The target was an HPt domain-containing protein from Vibrio.

Target sequence (residues named without a prefix): MINFDVLNTYMDNDVDLIVTVFSTYLEDHTSDIERIDELYASRCWSELYLLAHSLKGILESFGEDTAVIAFQRIEEKTRNDTAPDSSDIAIVTKELAAINQQIFAYLKNMQ

Starting antibody Fv (heavy chain H: and light chain L:, each numbered sequentially): VH: QVQLVQSGAEVKKPGASVKVSCKASGYTFTKSAINWVRQAPGQGLEWMGDIDLKLGTAQYDKKFQGRVTMTRDTSISTAYMELSRLRSDDTAVYYCARSHIFAGQHIPINVWGQGTTVTVSS VL: DIQMTQSPSFLSASVGDRVTITCRASQGRGRGVAWYQQKPEKAPKRLIYAGSYLTSGVPSRFSGSGSGTEFTLTISSLQPEDFATYYCQQVFSPPTTFGQGTKLEIK

Computed backbone of the complex, before any changes:
Amino acid sequence: MINFDVLNTYMDNDVDLIVTVFSTYLEDHTSDIERIDELYASRCWSELYLLAHSLKGILESFGEDTAVIAFQRIEEKTRNDTAPDSSDIAIVTKELAAINQQIFAYLKNMQ
Amino acid sequence: QVQLVQSGAEVKKPGASVKVSCKASGYTFTKSAINWVRQAPGQGLEWMGDIDLKLGTAQYDKKFQGRVTMTRDTSISTAYMELSRLRSDDTAVYYCARSHIFAGQHIPINVWGQGTTVTVSS
Amino acid sequence: DIQMTQSPSFLSASVGDRVTITCRASQGRGRGVAWYQQKPEKAPKRLIYAGSYLTSGVPSRFSGSGSGTEFTLTISSLQPEDFATYYCQQVFSPPTTFGQGTKLEIK
């Protein structure tokens, strides 16, 4: 889940910046849940590493700490060419869906 | 308030260099890029380049490549633009403007400095 | 490099009029453009970002629309303070170029 206190501090309480960041996130990351599932199923560990690393960095800026920890474990496994735990895949896909809903609600309230 | 305050007006001769400063306040300096945009008298806005304030890496429009250098000093929250081998057609108002860096992308200019007039005359 | 073409270059209108300014990009990326207002001797002010979002404090008579390669700025009922020069900016890729400007004058 997004931590809005951390997010607001990171974005200098700039609402227009938050709207822009969230809009950009949805445009670039709409398909990430599906892509994670595909990369895991096909055992594409190098690509899954890059995606996990990217999403971890983004979610840290949102103050998120559940998916971030699971992505860190996914990174460690995939960096070593090893399958991540399926429980960690379930955690990140569930949290990404919740984060997307938070972002949709936020943007809807700004329009 | 988020502000960008630029150095004062400059009068230069052809062949000289000018260095314009842009001091930031009211936001986290290293999460931003500074764009430099100039406007010659009676003309439109011309993007010159930008600098990532965390990494210190700059990119320039090809028109200015080889004559412009963009730098920053994070300890005093200040960005700089230096233009060398000045010509009379470099006479313009030079603006700095903030953009935000998200996932490697530069998000639109939202805060502008007041502008610095540079006059190049013999 | 992406070229931005604004039209019209000059527009004469009266207080209360509805005006539309158009900007065309030589290439599209699916994202909207930014729109700026500039008055003489002043830095530009961002009105619209990401195609349609109003910058905080910008009056609701301003609106942005468009995607792909064509974008519009609309002022629904001109006020005396709206007479200025307007610029679009593409932000898809460097160099992040501006349109040539549209000067809006009172009739």
């Amino acid at each position: 889940m997004i931590n809005f206190d951390v997010l607001n501090t990171y974005m200098d309480n700039d609402v227009d910046l938050i709207v822009t960041v969230f809009s950009t996130y949805l445009e670039d990351h709409t398909s990430d849940i599906e892509r994670i599932d595909e990369l895991y199923a096909s055992r594409c560990w190098s690509e899954l590493y890059l995606l996990a690393h990217s999403l971890k960095g983004i979610l840290e800026s949102f103050g998120e700490d559940t998916a971030v920890i699971a992505f860190q474990r996914i990174e460690e496994k995939t960096r070593n060419d090893t399958a991540p735990d399926s429980s960690d895949i379930a955690i990140v896909t569930k949290e990404l869906a919740a984060i997307n809903q938070q972002i949709f609600a936020y943007l809807k309230n700004m329009q | 308030q988020v502000q960008l305050v630029q150095s004062g007006a400059e009068v230069k001769k052809p062949g000289a260099s000018v260095k314009v400063s842009c001091k930031a306040s009211g936001y986290t300096f290293t999460k931003s890029a500074i764009n430099w945009v100039r406007q010659a008298p009676g003309q439109g806005l011309e993007w010159m380049g930008d600098i990532d304030l965390k990494l210190g890496t700059a990119q320039y429009d090809k028109k200015f490549q080889g004559r412009v250098t963009m730098t920053r000093d994070t300890s005093i929250s200040t960005a700089y633009m230096e233009l060398s081998r000045l010509r009379s057609d470099d006479t313009a108002v030079y603006y700095c403007a903030r953009s935000h860096i998200f996932a490697g992308q530069h998000i639109p200019i939202n805060v502008w400095g007041q502008g610095t007039t540079v006059t190049v005359s013999s | 490099d992406i070229q931005m073409t604004q039209s019209p270059s000059f527009l004469s209108a009266s207080v209360g009029d509805r005006v539309t300014i158009t900007c065309r990009a030589s290439q599209g990326r699916g994202r909207g453009v930014a729109w700026y207002q500039q008055k003489p001797e002043k830095a530009p002010k961002r009105l619209i970002y990401a195609g349609s979002y109003l910058t905080s404090g910008v009056p609701s008579r301003f609106s942005g629309s468009g995607s792909g390669t064509e974008f519009t700025l609309t002022i629904s009922s001109l006020q005396p303070e709206d007479f200025a020069t307007y610029y679009c900016q593409q932000v898809f890729s460097p160099p992040t170029t501006f349109g040539q400007g549209t000067k809006l004058e009172i009739k």

All structures and binding changes were computed, not measured in the lab.

## Mutant 1

H:Ile107 to Leu, L:Arg31 to Ser and L:Tyr53 to Phe together ranked about level with the start, which remained the working design. In CDR-H3, H:Leu107 kept Thr20 but lost Val21. In CDR-L1, serine traded salt bridges with Glu27 and Asp28 for hydrogen bonds to Glu27. In CDR-L2, phenylalanine added target Leu107 to its contacts with Val19 and Gln111. Gains and losses may have cancelled.

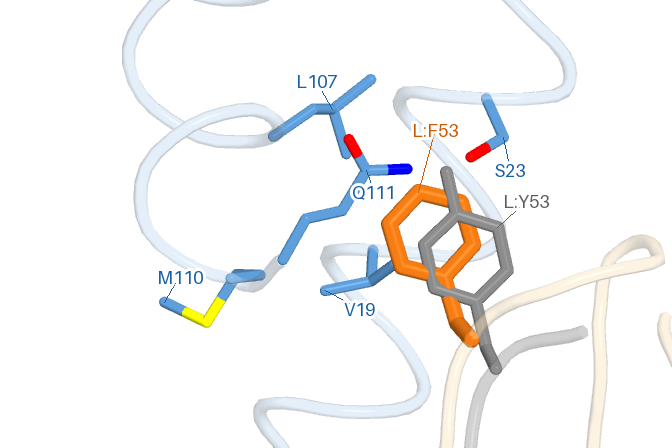
L:Tyr53 to Phe near target Val19, Leu107 and Gln111, with the old side chain gray, the new one orange and target residues blue. Throughout, dashed lines are the polar contacts of just the one model drawn; only those that persist from model to model count as bonds in the text.

## Mutant 2

H:Thr28 to Asn, H:Lys31 to Arg, H:Phe102 to Tyr and L:Arg31 to Tyr scored below the working design. No reliable pose emerged. H:Phe102, in CDR-H3, had nestled among the helical residues Val21, Thr24, Tyr25, Ile58 and Phe62, a largely nonpolar patch that may accommodate a hydroxyl poorly. The charge of L:Arg31 was also removed.

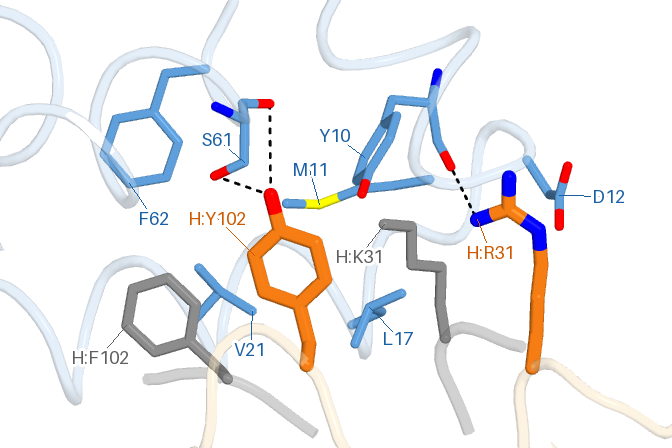
H:Phe102 to Tyr and H:Lys31 to Arg, with Tyr10, Val21 and Phe62.

## Mutant 3

With H:Phe102 to Glu, H:Ile107 to Gln and L:Leu54 to Asn, predicted affinity decreased. The new contacts were uncertain, but two hydrophobic side chains that had covered Val21 became charged or polar, and probably costlier to bury. L:Leu54 had only grazed Asp16.

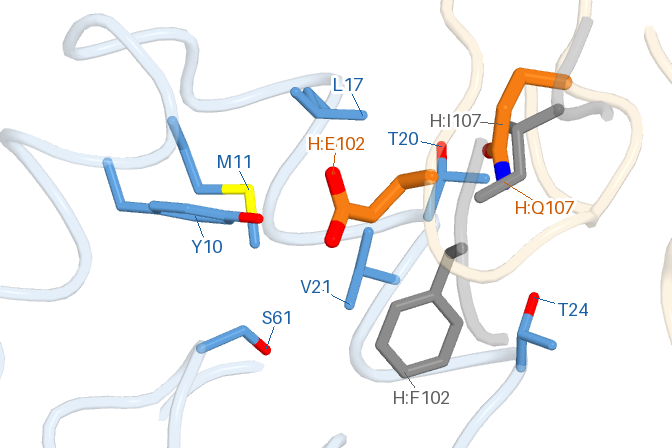
H:Phe102 to Glu and H:Ile107 to Gln, with Thr20, Val21 and Thr24.

## Mutant 4

The combination of H:Lys31 to Asn, H:Phe102 to Thr and H:Ile107 to Thr ranked worse. The antibody could not be placed with confidence. Threonine was probably too small and polar to replace the phenyl ring, and the packing of H:Lys31 against Tyr10 may also have suffered.

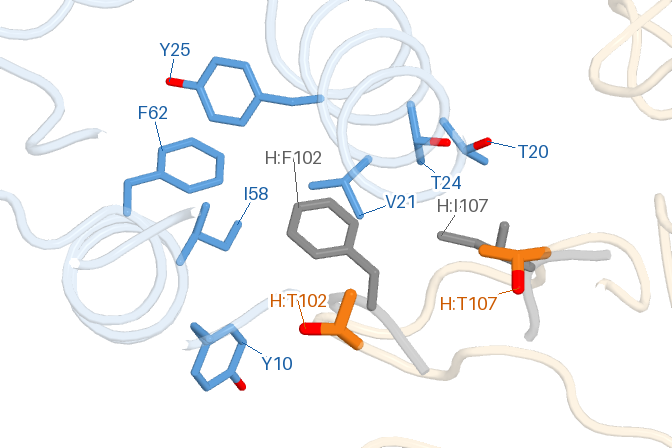
H:Phe102 to Thr and H:Ile107 to Thr, laid onto the earlier pose near Val21, Tyr25 and Ile58.

## Mutant 5

H:His100 to Leu, H:Phe102 to Met, L:Tyr53 to Asn and L:Ser56 to Lys were jointly disfavored by the calculation. The pose was unresolved. Methionine is hydrophobic but lacks a flat, rigid ring, and the other mutations put at risk packing on Leu17 and Val19 and a side-chain hydrogen bond to Asp16.

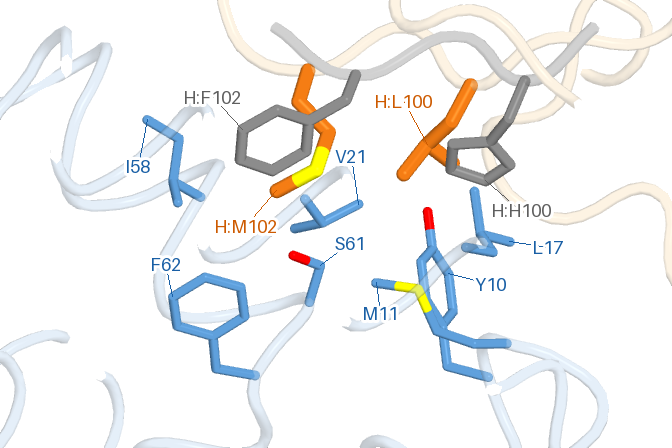
H:Phe102 to Met and H:His100 to Leu, with Leu17, Val21 and Phe62.

## Mutant 6

H:Asn110 to Gly, L:Gly32 to Leu and L:Thr55 to Asn left predicted affinity about unchanged and were not kept. L:Leu32 made new contact with Ser23, Thr24 and Glu27, perhaps offsetting the loss of the H:Asn110 hydrogen bond to Asp14 and the L:Arg31 salt bridge to Glu27. L:Asn55, like the threonine, merely brushed Asp16.

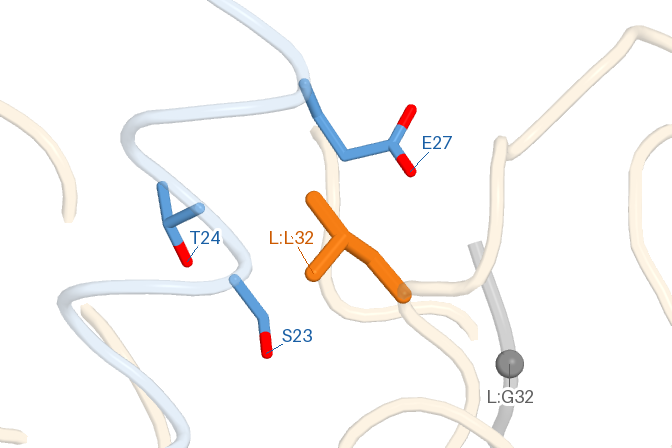
L:Gly32 to Leu beside Ser23, Thr24 and Glu27.

## Mutant 7

H:Gln105 to Ser, L:Gly30 to Lys, L:Arg31 to Ser and L:Tyr53 to Phe scored above the start, and this mutant became the working design. The pose shifted. L:Ser31 settled against Ser23 and Thr24 and hydrogen-bonded to Thr24 and Glu27, while the L:Lys30 backbone also bonded to Glu27. L:Phe53 extended its nonpolar contacts to target Leu107 and Met110.

The H:Gln105 hydrogen bond to Asp28 disappeared, and H:Phe102 drew away from Ile58 and Phe62. Mutant 1 had carried L:Ser31 and L:Phe53 without benefit, so any advantage from them seemed to depend on the accompanying mutations.

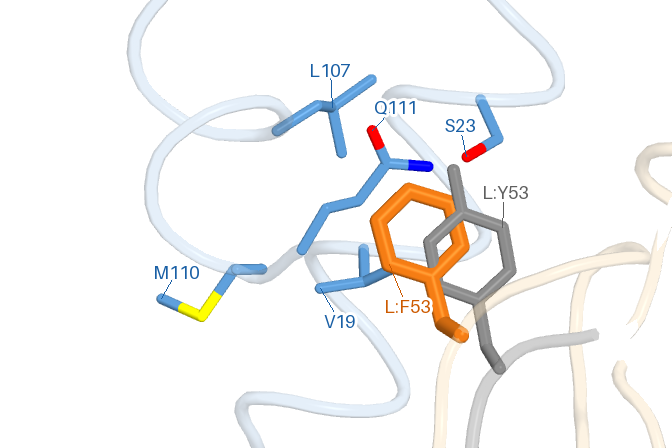
L:Tyr53 to Phe among target Val19, Leu107, Met110 and Gln111.

## Mutant 8

After H:Ala33 to Leu, H:Ala103 to Asp and H:Ile107 to Leu, predicted affinity increased greatly, and all three were carried forward. Where H:Ala103 had made no stable contact, aspartate hydrogen-bonded to His29 and Ser54 and lay against Ile58, apparently outweighing repulsion from nearby Asp28. In CDR-H1, H:Thr28 gained hydrogen bonds to Asp12, and H:Lys31 gained one to the Tyr10 backbone.

H:Leu107 kept Thr20 but lost Leu17, and H:Leu33 stayed off the target. The aspartate was the most plausible contributor, though it was not tested alone.

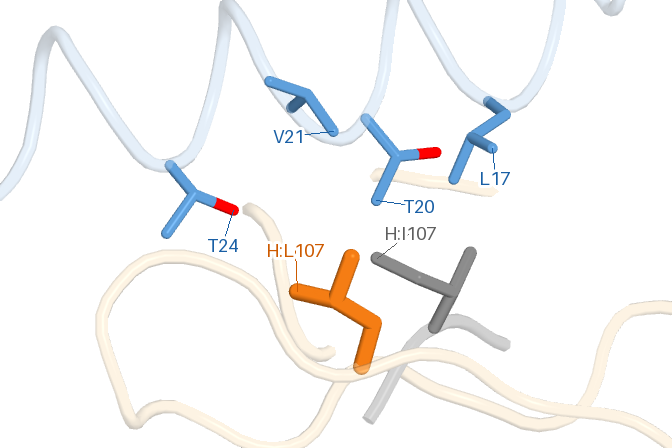
H:Ile107 to Leu near Leu17, Thr20, Val21 and Thr24.

## Mutant 9

H:Phe102 to Val, L:Lys30 to Tyr, L:Ser31 to His and L:Tyr49 to His ranked far worse than the new working design. No dependable pose was found. Valine probably could not span the hydrophobic patch, and histidine may have crowded the helix where L:Ser31 had fitted. The framework residue L:Tyr49 had bonded to Asp16 and rested on Val19.

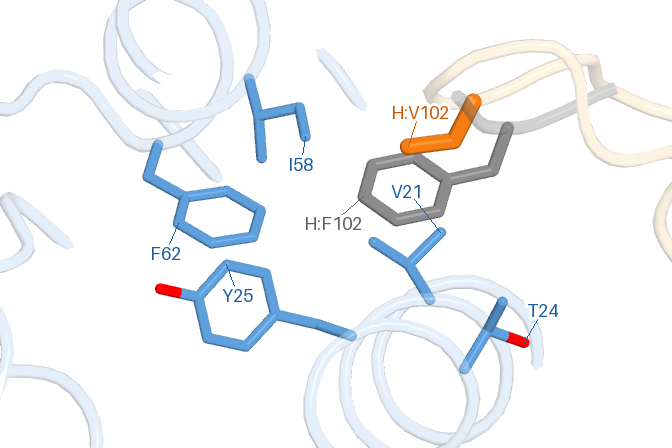
H:Phe102 to Val, with Val21, Tyr25, Ile58 and Phe62.

## Mutant 10

H:Ser32 to Ala, H:Leu53 to Pro and L:Pro95 to Thr scored far below the working design. None of these positions held the target before or after, so direct contacts did not explain the result. Adding a proline to CDR-H2 and removing one from CDR-L3 may have reshaped the loops, as H:Thr28 and H:Lys31 lost their hydrogen bonds to Asp12 and Tyr10.

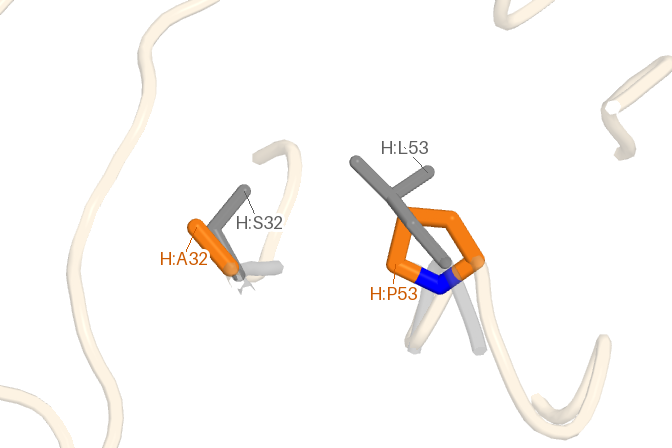
H:Ser32 to Ala and H:Leu53 to Pro, with the old binder laid onto the new pose and no target residue close enough to draw.

## Mutant 11

H:Ser105 to Gln, L:Lys30 to His, L:Gly32 to Ala and L:Phe53 to Tyr were strongly disfavored by the calculation. Two of these restored starting residues, yet contacts changed little. L:Tyr53 kept its packing and added a hydrogen bond to Gln111, H:Gln105 only skimmed Asp28, and L:Ser31 no longer packed against Thr24. These small differences did not account for so large a drop.

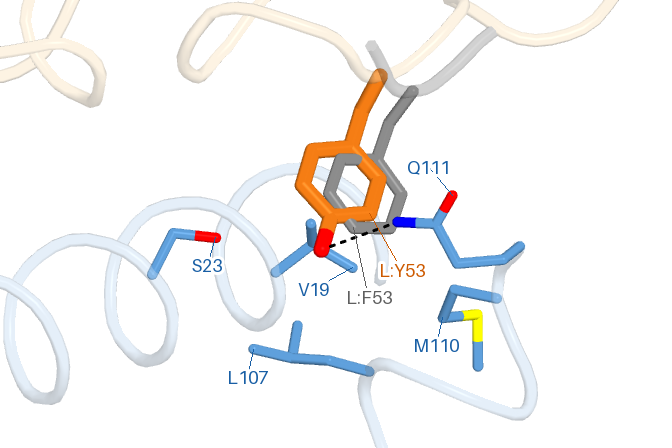
L:Phe53 to Tyr beside target Val19, Leu107, Met110 and Gln111.

## Mutant 12

With H:Ser105 to Arg, H:His106 to Arg, L:Lys30 to Ile and L:Thr96 to Ser, predicted affinity decreased. H:Arg105 formed salt bridges with Glu27 and Asp28, but L:Arg29 lost its own to Glu27, suggesting competition for the same acidic patch. The backbone bond from L:Lys30 to Glu27 vanished, as did the H:Lys31 links to Tyr10 and Asp12. H:Arg106 and L:Ser96 made no lasting contact.

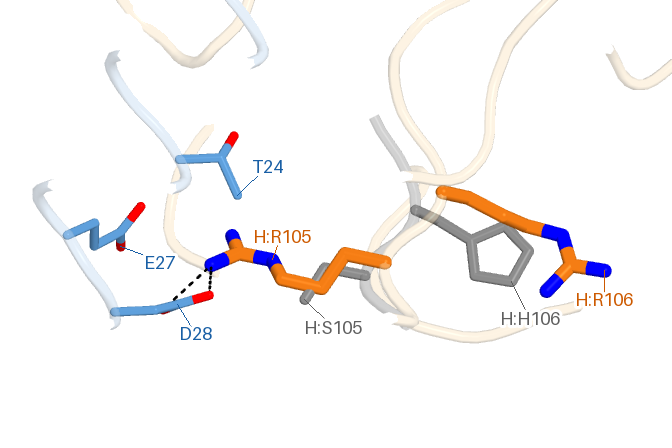
H:Ser105 to Arg and H:His106 to Arg, with Thr24, Glu27 and Asp28.

## Mutant 13

H:His100 to Tyr, H:Phe102 to Tyr, L:Arg29 to Ile and L:Tyr49 to Gln ranked worse. H:Tyr100 still covered Leu17, but H:Tyr102 reached only Met11 and Val21, consistent with the hydroxyl fitting poorly in the hydrophobic patch. L:Ile29 gave up the salt bridges to Glu27 and Asp28, and L:Gln49 hardly reached Asp16 and Val19.

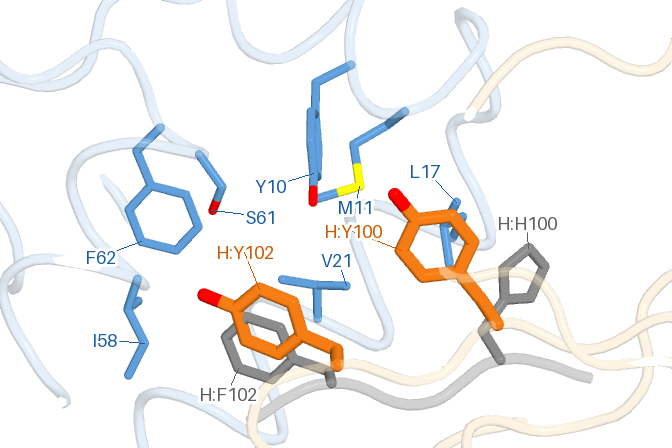
H:Phe102 to Tyr and H:His100 to Tyr, with Met11, Leu17, Val21 and Phe62.

## Mutant 14

H:Tyr27 to Ala, H:Asp103 to Tyr, L:Ser31 to Tyr and L:Ser52 to Gly scored far below the working design. H:Tyr103 bonded to Ser61 and the Gly57 backbone instead of His29 and Ser54. L:Tyr31 lost serine's side-chain hydrogen bonds to Thr24 and Glu27, and L:Gly52 lost the one to Gln111. Bulky rings seemed poor substitutes for short polar groups here. H:Tyr27 had been only marginally in contact with Asp12.

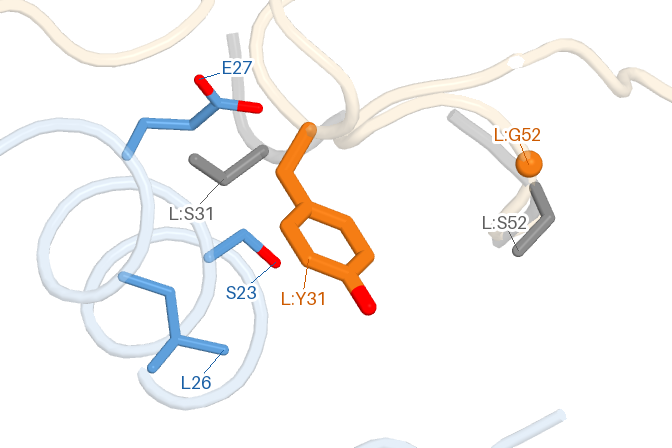
L:Ser31 to Tyr and L:Ser52 to Gly, with Ser23, Leu26 and Glu27 and the old binder laid onto the new pose.

## Mutant 15

Following H:Lys31 to Ser, H:Phe102 to Leu, L:Arg29 to Glu and L:Ser31 to Ile, predicted affinity decreased sharply. The pose was too uncertain to read. Glutamate would be expected to repel Glu27 and Asp28, the former partners of L:Arg29. The H:Phe102 ring, the L:Ser31 hydroxyl and the lysine charge paired with Asp12 were all removed too.

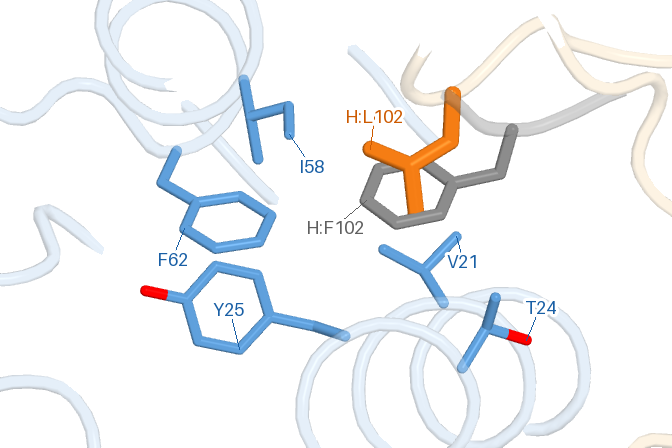
H:Phe102 to Leu, with Val21, Tyr25, Ile58 and Phe62.

## Mutant 16

H:Leu53 to Pro, H:Leu55 to Asp and L:Pro95 to Thr ranked far worse. None of the three sites engaged the target, but the pose shifted and CDR-H1 again lost hydrogen bonds to Tyr10 and Asp12. Both proline mutations were shared with mutant 10, suggesting an indirect effect of one or both on loop shape.

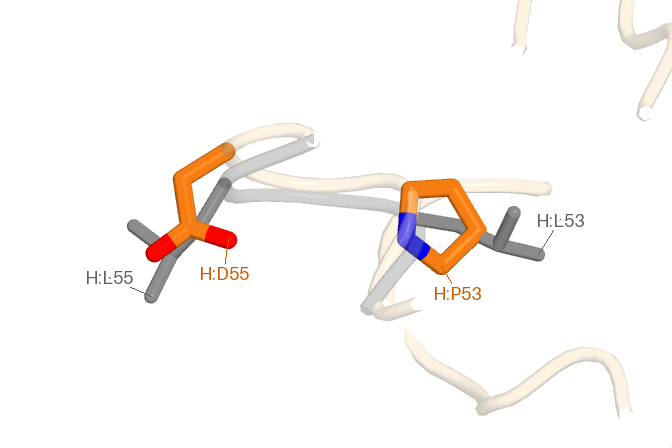
H:Leu53 to Pro and H:Leu55 to Asp, with the old binder laid onto the new pose and no target residue close enough to draw.

## Final design

Mutant 8 was the best design and ranked far better than the start, with a confidently predicted interface. It carried H:Ala33 to Leu, H:Ala103 to Asp, H:Gln105 to Ser, H:Ile107 to Leu, L:Gly30 to Lys, L:Arg31 to Ser and L:Tyr53 to Phe.

Final sequence: VH: QVQLVQSGAEVKKPGASVKVSCKASGYTFTKSLINWVRQAPGQGLEWMGDIDLKLGTAQYDKKFQGRVTMTRDTSISTAYMELSRLRSDDTAVYYCARSHIFDGSHLPINVWGQGTTVTVSS VL: DIQMTQSPSFLSASVGDRVTITCRASQGRKSGVAWYQQKPEKAPKRLIYAGSFLTSGVPSRFSGSGSGTEFTLTISSLQPEDFATYYCQQVFSPPTTFGQGTKLEIK

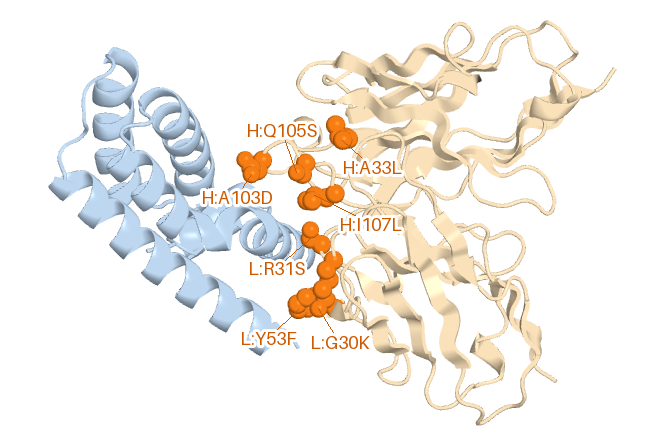
The final complex, with the target pale blue, the binder pale orange and side chains that differ from the start as orange spheres.

## What the predictions favored

Mutations always came in groups, so preferences at single positions were inferred. The predictions favored phenylalanine on two hydrophobic patches: H:Phe102 against Val21, Tyr25, Ile58 and Phe62, and L:Phe53 against target Val19, Leu107 and Met110. H:His100 and H:Leu107 added packing on Leu17 and Thr20.

Around these, they favored short hydrogen-bonding side chains: H:Asp103 for His29 and Ser54, L:Ser31 for Thr24 and Glu27, H:Thr28 for Asp12, and L:Ser52 for Gln111. Basic residues matched the acidic surface, with H:Lys31 at Asp12, H:Arg98 at Asp14, L:Arg46 (alongside L:Tyr49) at Asp16, and L:Arg29 at Glu27 and Asp28.

The calculation disfavored every mutant that replaced H:Phe102. It also disfavored those that put bulky residues in place of L:Ser31 or H:Asp103, removed L:Arg29 or L:Tyr49, added arginines to CDR-H3, or changed prolines in the supporting loops.